Target, a DUF4259 domain-containing protein from Actinomycetes: MDKWNTGPFDNEEAAELLDDIKEGAVPLKELLPTKGHRYLESDHGALVVAMAHLAGGNLPEGISDDQVAELQTPEAKDLLRQSLEAVLADGTVSGLYTEWQQEGEAKLHEWKAKSHIDLA

Starting binder, a nanobody of 115 residues: QLQLVESGGGLVQAGGSMRLSCAASRNVFAAERGWHRQAPGKQRELVAKIFFKKTDYADSVKGRFTISRDNTKNTVYLQMNSLKVEDTAVYYCAAYTFKDVQWYWGQGTQVTVSS

The predicted pose of the binder on its target:
């Protein structure tokens, strides 16, 4: 997965999602993982982190709350909270965790810190 | 359940072209669709993938292969041009659905490139 920094939108998967949201072309509910203890591929993990930050109100330039309203419901936040926990947990459940771990412990910890968000 | 039905494949001379198709049994807009291949004695590798407008290709096929989709038919295509003997493999179409957090695979189709 192409990434250029450790922030929640600093990768190609997140950038493409933002473009699709601006165009109104993505059914955001269909991107929300169902519950379960399933392995999250790295590209999917990147989308989970990005969606969690959008749900938490961290809106990049050009994105409004109306465009991401489907992510900001209590149900969506509950799914995103659980999925984000899995993405940041360890490499047995998260491909993205493994990719960052392979870049070194310092980068892994920086990424975890920037990706964490409390979805009240 | 999602079912993927492949068509295409067969024997082609080096330098030739071939088009593979993969029809999904239902709409899967929120999925990564793609093609993987497995040559004899090798592990399955990603060839090409598409999610909305984003496409990605293995370095070995860039400029020669093109992935595309027709959302009205829930179908993904792999156009393979300038085929080489080393492109010989079983080609699998795949979908990774984000809602299910799960891979779905086609049956595979043999592509054989003769010198």
């Amino acid at each position: 997965m192409d990434k250029w920094n450790t922030g929640p939108f600093d990768n190609e998967e997140a950038a493409e999602l933002l473009d699709d949201i601006k165009e109104g072309a993505v059914p955001l509910k269909e991107l929300l993982p169902t519950k379960g203890h399933r392995y999250l591929e790295s590209d999917h993990g990147a989308l989970v982190v990005a969606m969690a930050h959008l749900a938490g109100g961290n809106l990049p330039e050009g994105i409004s709350d109306d465009q991401v309203a489907e992510l900001q419901t209590p149900e969506a936040k509950d799914l995103l909270r659980q999925s984000l926990e899995a993405v940041l947990a360890d490499g047995t459940v998260s491909g993205l965790y493994t990719e960052w771990q392979q870049e070194g412990e310092a980068k892994l910890h920086e990424w975890k810190a920037k990706s964490h968000i409390d979805l009240a | 359940q999602l079912q993927l039905v492949e068509s295409g494949g067969g024997l082609v001379q080096a330098g030739g072209s071939m088009r593979l198709s993969c029809a999904a049994s239902r709409n899967v807009f929120a999925a990564e669709r793609g093609w993987h291949r497995q040559a004899p004695g090798k592990q399955r590798e990603l060839v090409a993938k598409i999610f909305f407008k984003k496409t990605d290709y293995a370095d070995s096929v860039k400029g020669r292969f093109t992935i595309s989709r027709d959302n009205t038919k829930n179908t993904v295509y792999l156009q393979m041009n300038s085929l080489k003997v080393e492109d010989t493999a079983v080609y699998y179409c795949a979908a990774y659905t984000f809602k299910d957090v799960q891979w779905y695979w086609g049956q595979g189709t043999q592509v054989t490139v003769s010198s």

The site was formed by helices and loops rich in acidic residues, including target E13, E16, D20, E30, E41 and D43. Among them lay target H44 and the nonpolar V26, L31, P33, L40 and L47. All structures and binding effects described here were computed rather than measured. Residues are numbered sequentially along each chain, without an antibody numbering scheme.

Round 1 made the replacements A30V and F51E in the starting nanobody, the first incumbent, and predicted binding was far weaker. Binder A30 in CDR1 had rested against target E30 and L31, and binder F51 in CDR2 against target L31 and L47. The variant could not be placed reliably. A carboxylate is a poor partner for leucines, which may explain the loss, although the bulkier valine could have contributed.

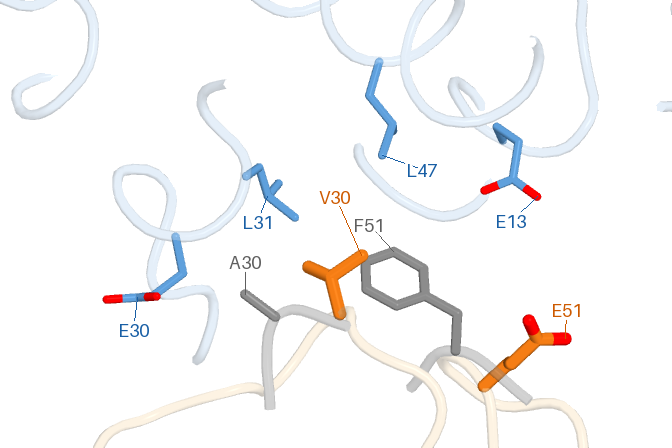
F51E and A30V beside target E13, E30, L31 and L47, with old side chains gray, new ones orange and target residues blue. In every panel, a dashed line is a polar contact in that particular model; the description keeps to bonds found in a majority of the models.

Round 2 paired Y96R with D100W in CDR3 and ranked far lower. Binder Y96 had lain against target E41 and H44, hydrogen bonding to the histidine, while binder D100 had made a backbone hydrogen bond to target R38. No dependable binding mode emerged, and the cost of losing the tyrosine could not be separated from that of adding a large indole.

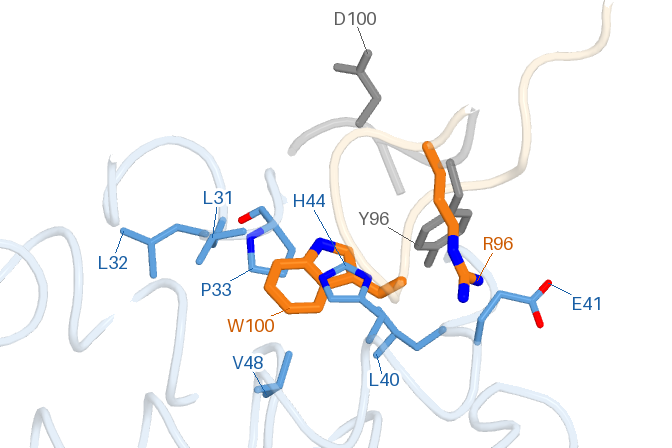
D100W and Y96R overlaid on the earlier design's pose, near target P33, L40, E41 and H44.

In round 3, V101E and Q102L were predicted to destabilize the complex severely. Binder V101 had nestled against target P33, R38 and L40, and binder Q102 had hydrogen bonded to target R38. The variant's position was uncertain, but a charge in a largely nonpolar contact and a side chain unable to hydrogen bond were both plausible liabilities.

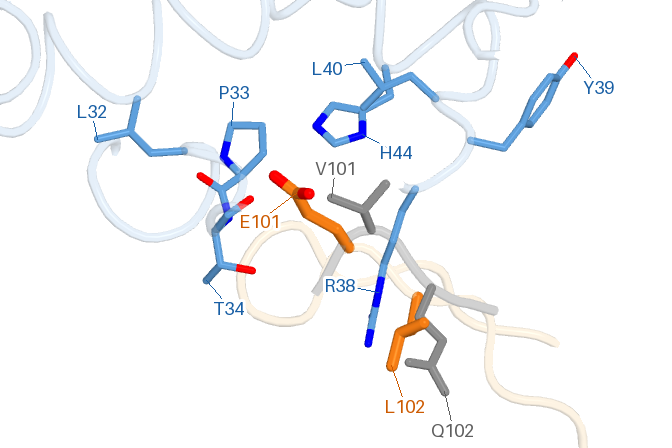
V101E and Q102L overlaid on the earlier design's pose, near target P33, R38 and L40.

Round 4 introduced F52N and D56H in CDR2, and predicted binding was stronger. Binder F52 had leaned on target D20 and V26, whereas the smaller asparagine hydrogen bonded to that aspartate. Neighboring binder F51 lost contact with target L47. Neither residue at binder position 56 made a steady contact, though removing a negative charge near an acidic surface may have helped. Either replacement could have been responsible, and both entered the incumbent.

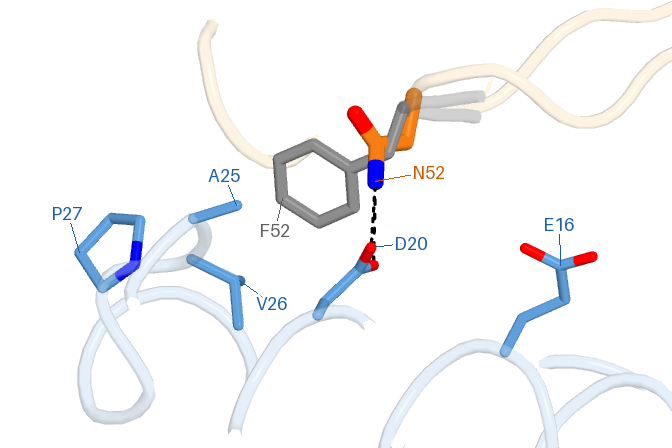
F52N with target E16, D20, V26 and P27.

Round 5, with A30Y and K99Q, ranked far below this incumbent. Where binder A30 had touched target E30, the tyrosine reached target L17, V26 and L31 and hydrogen bonded to target D20. Binder Q99 kept the backbone pairing with target T34 but lacked the lysine's salt bridge to target E30. Elsewhere, binder F29 gained contacts while binder K49 lost its salt bridge to target D43. The added packing apparently did not repay what the rearrangement cost.

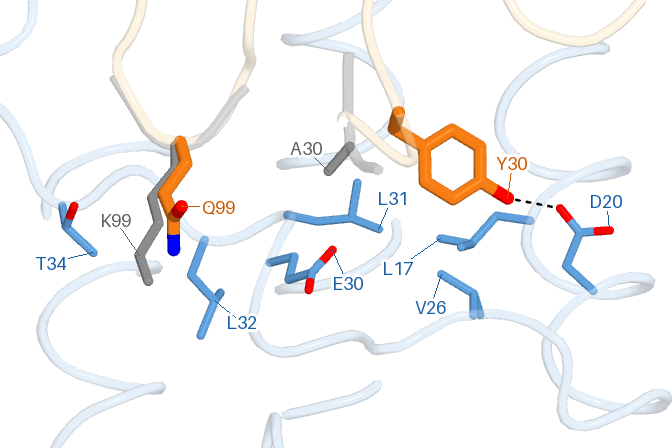
K99Q and A30Y with target L17, D20, V26, E30, L31 and T34.

Round 6 tested Y96S alone, which was predicted to impair binding greatly. The binder's tyrosine had covered target E41 and H44 and hydrogen bonded to the latter; with serine, no convincing complex formed. Serine retains a hydroxyl but has neither the ring nor the reach, so a hydroxyl by itself seemed insufficient here.

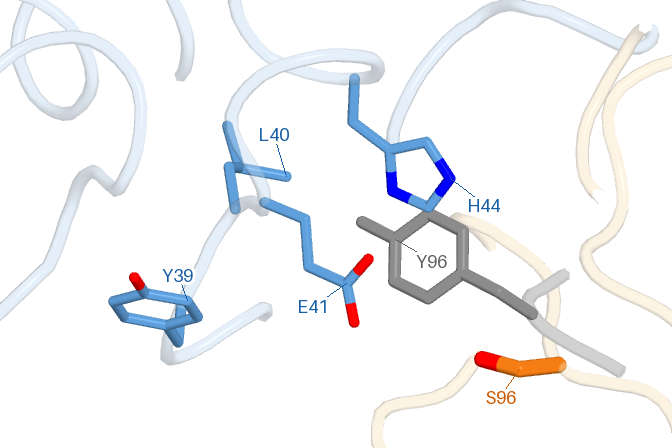
Y96S with target Y39, L40, E41 and H44.

With V101I in round 7, predicted binding was weaker. The isoleucine kept the valine's contacts with target P33, R38 and L40 and added target K35. Binder F51 also regained target L47, and binder K54 made a backbone hydrogen bond to target E16. These gains did not explain the decline, although the larger side chain may have fitted the loop less comfortably.

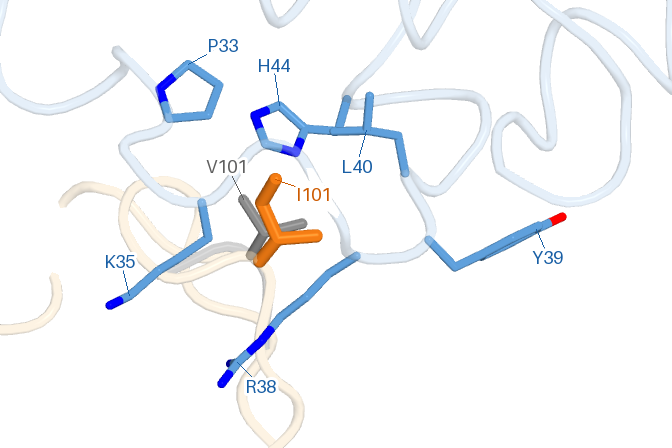
V101I with target P33, K35, R38 and L40.

Round 8 made the CDR1 replacement E32R, which was predicted to stabilize the complex. Binder E32 had held a negative charge close to target D43, whereas arginine formed salt bridges with both target E13 and D43. Turning repulsion into attraction probably outweighed the losses: the salt bridge from binder K54 to target E13, and the packing of binder Y96 and W103 against target E41. R32 was carried forward.

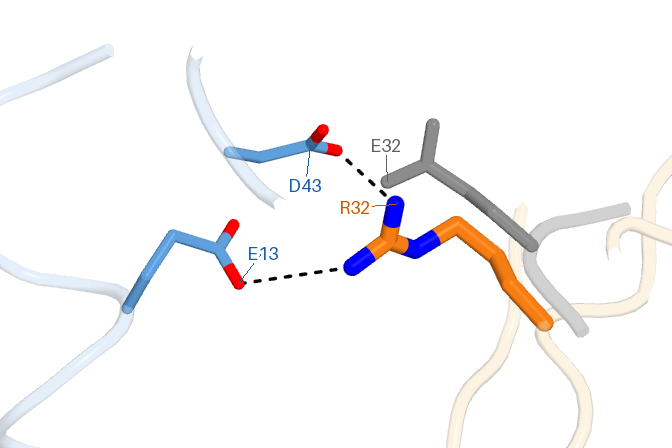
E32R with target E13 and D43.

Round 9 combined K53T with Y96S and ranked far lower. Binder K53 had formed a salt bridge with target E23, and binder Y96 had still engaged target H44. The variant had no trustworthy placement. Since Y96S had been so damaging alone, this result said little about the threonine.

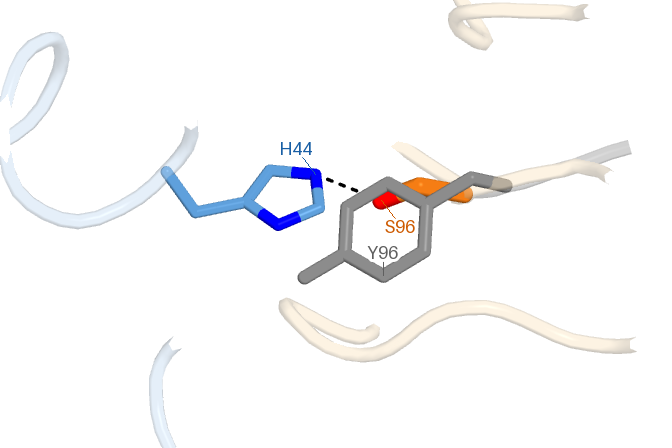
Y96S with target H44.

In round 10, A30G and H56D weakened predicted binding. Without its methyl group, binder residue 30 only grazed target E30. Binder H56 had made a marginal contact with target E16, and the aspartate had no lasting partner. Lost packing, a more flexible backbone or the restored negative charge could each have mattered, despite new contacts from binder F29 to target P27 and binder V101 to target H44.

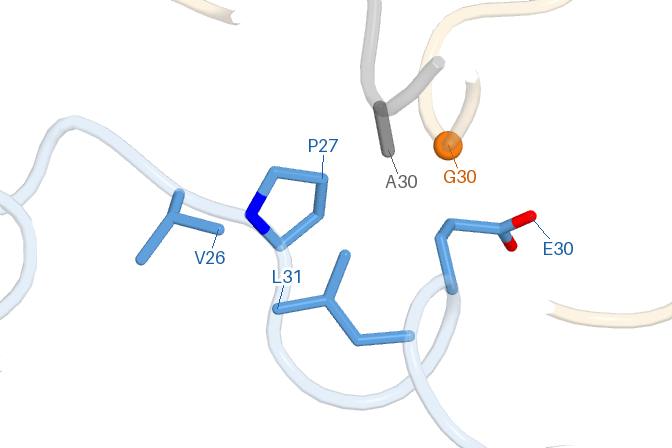
A30G with target V26, P27, E30 and L31.

Round 11 brought N52L and F98M, which together were predicted to improve binding. Binder L52 gave up the hydrogen bond to target D20 but lay against both that residue and target V26. Binder M98 kept the phenylalanine's contacts with target L31 and H44, while target L47 passed to binder F51. Binder F29 met target P27, and binder K53 hydrogen bonded to the backbone of target D20, although CDR3 lost its hold on target R38. Leucine and flexible methionine may have fitted the nonpolar patches better, but neither was tested alone. Both joined the incumbent.

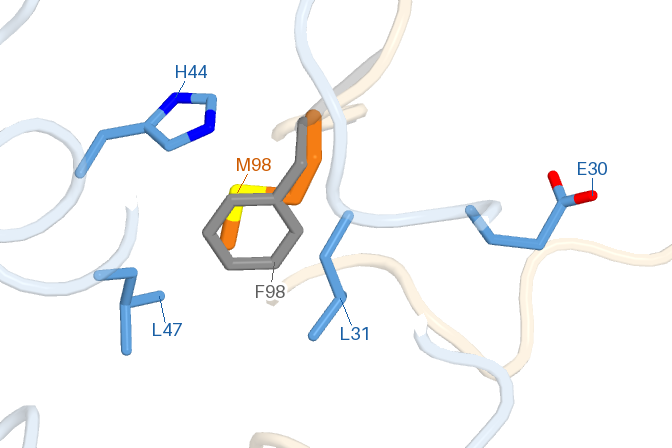
F98M with target E30, L31, H44 and L47.

Round 12 tried F51I with Y96E, and predicted binding was much weaker. The replacements removed the binder's aromatic rings from target L31 and L47 and from target H44, respectively, and left no reliable model of the complex. Isoleucine is nonpolar but shorter than phenylalanine, and glutamate may also have been repelled by the acidic site.

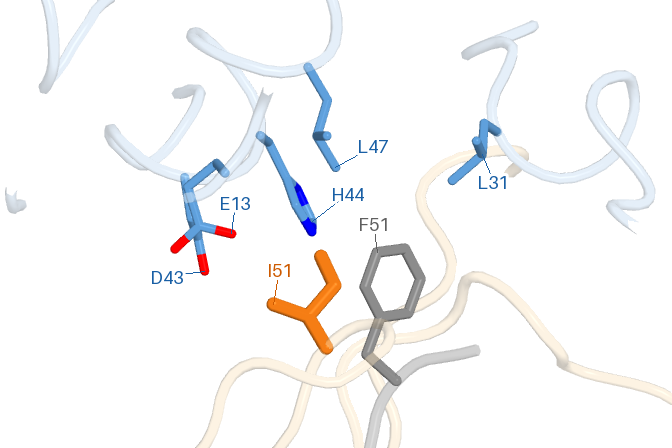
F51I with target E13, L31, D43, H44 and L47.

Y96V and M98L, in round 13, were predicted to destabilize the complex greatly. Binder Y96 and M98 had both contacted target H44, with the methionine also touching target L31. The new contacts could not be determined. Valine cannot supply the tyrosine's side-chain hydrogen bond, a likely cause, though the branched leucine may have added a packing problem.

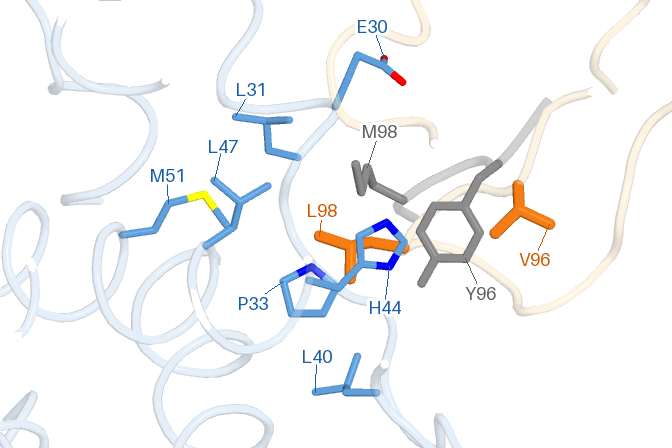
M98L and Y96V with target L31, P33, H44 and L47.

Round 14 joined K53Q to Y96N and ranked far beneath the incumbent. Binder K53 had rested on target D20 and bonded to its backbone, while binder Y96 had held target H44. Both new amides can hydrogen bond, yet the variant found no credible position, perhaps because asparagine lacks the tyrosine's length and flat aromatic surface.

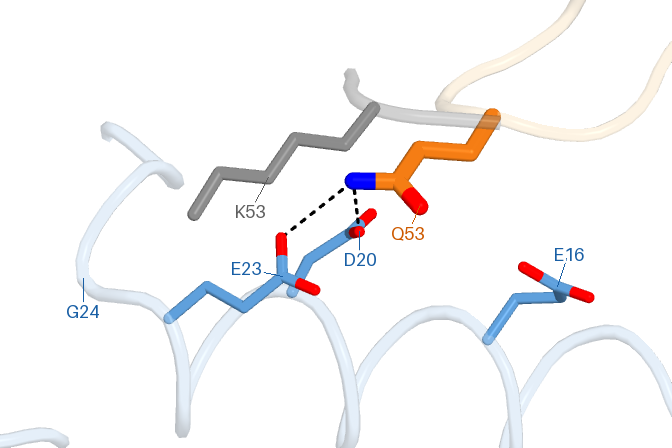
K53Q with target E16, D20, E23 and G24.

In round 15, K99P and V101E were predicted to impair binding severely. Binder K99 had contacted target E30 and made backbone hydrogen bonds with target T34, and binder V101 had sat against target P33, H37 and L40. The complex could not be modelled with confidence. Glutamate at binder position 101 was again a suspect, as in round 3, but again had not been isolated.

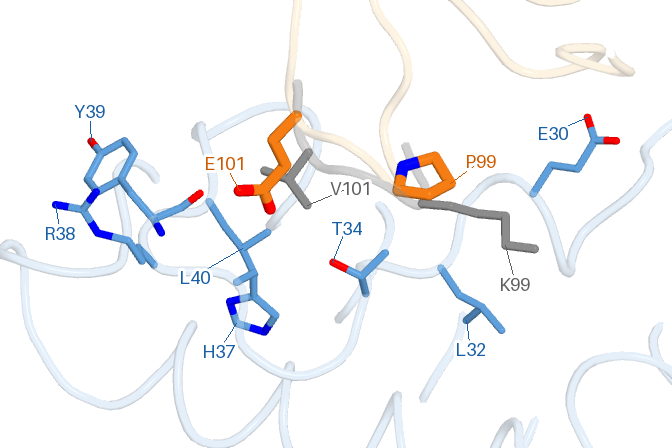
V101E and K99P with target E30, T34, H37 and L40.

Round 16 combined R32E with K99P and left predicted binding about unchanged. Binder residue 32 exchanged its salt bridge with target E13 for a hydrogen bond to target H44. Binder P99 preserved the contact with target E30 and the backbone bonding to target T34, adding a backbone bond to target K35. Binder K49 regained target D43, and binder M98 reached target P33 and L47. These gains may have offset the loss of arginine. Proline's tolerance here also pointed toward V101E as the trouble in round 15. The incumbent was retained.

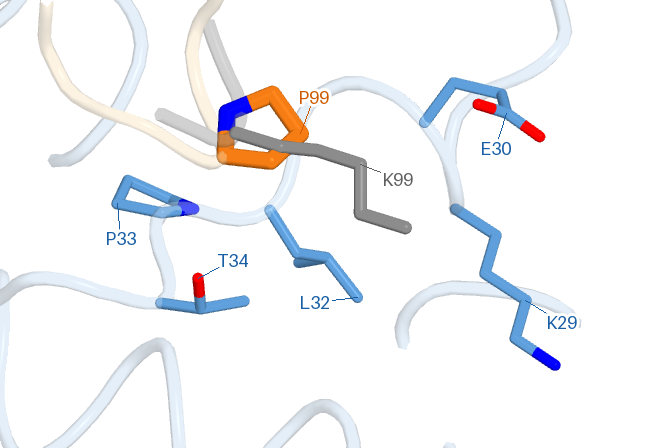
K99P with target K29, E30, P33 and T34.

Round 17 tested W103R alone, and predicted binding was far weaker. The binder's tryptophan had hydrogen bonded to target E41, and arginine formed a salt bridge there instead. Binder A30 gained target L31, but binder K53 lost its contacts with target D20, and binder K54 its salt bridge to that residue. The indole may have helped set the nanobody's orientation in a way that a complementary charge could not.

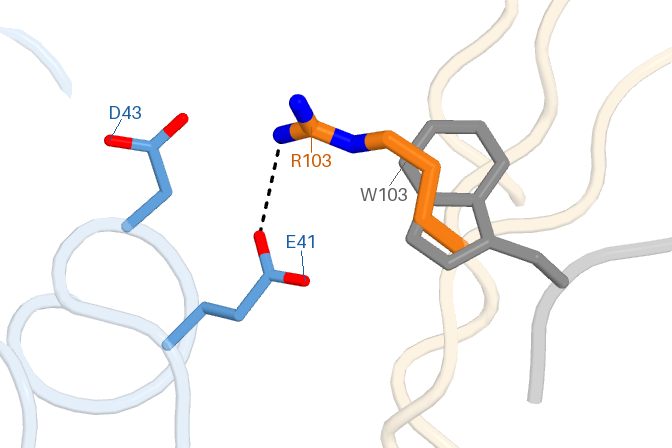
W103R with target E41 and D43.

Round 18, with Y96S and K99G, ranked far lower. Binder Y96 had engaged target H44, and binder K99 target E30 and T34, but the variant gave no dependable arrangement. Glycine may have loosened CDR3, although round 6 suggested that the serine was enough to account for the result.

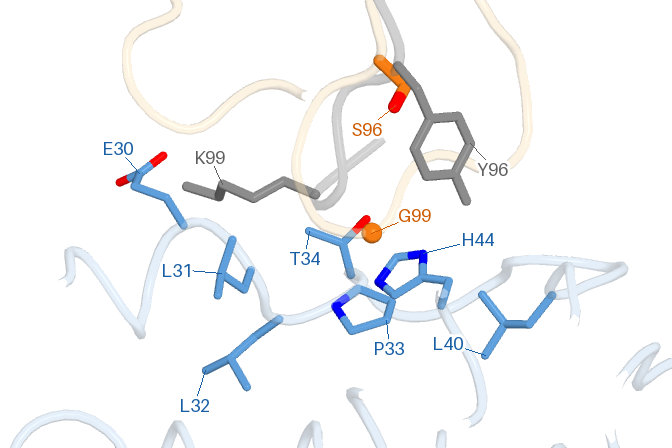
K99G and Y96S overlaid on the earlier design's pose, near target E30, T34, L40 and H44.

The best design was the incumbent from round 11, which carried E32R, F52L, D56H and F98M relative to the start and ranked far above it. In its confidently modelled interface, binder H56 hydrogen bonded to target E16, and binder K54 formed a salt bridge with target D20.

Its sequence was: QLQLVESGGGLVQAGGSMRLSCAASRNVFAARRGWHRQAPGKQRELVAKIFLKKTHYADSVKGRFTISRDNTKNTVYLQMNSLKVEDTAVYYCAAYTMKDVQWYWGQGTQVTVSS

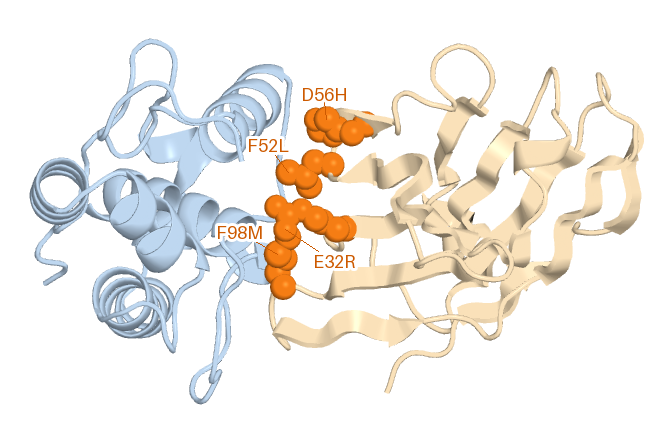
The whole final complex, with the target pale blue, the binder pale orange and side chains that differ from the start as orange spheres.

The predictions favored a binder that covered the target's nonpolar patches and met the surrounding acids with positive or hydrogen-bonding groups. The clearest preference was for binder Y96 against target H44, since every variant lacking it ranked far lower. Binder W103 was preferred to arginine beside target E41, and binder V101 to isoleucine against target P33 and L40. With less isolated evidence, the predictions favored hydrophobic binder residues F51 and M98 around target L31, binder L52 by target V26, and a small alanine at binder position 30.

Along the acidic stretch from target E13 to D20, the favored binder residues were R32, K53, K54 and H56. At binder position 99, proline could preserve the backbone pairing with target T34, though that pairing did not rescue the variant with glutamine. The changes to avoid were losing Y96 or W103 and, more tentatively, putting glutamate into the nonpolar contacts at binder positions 51 and 101. An extra contact or salt bridge did not by itself make predicted binding stronger, so each replacement had to be judged across the whole interface.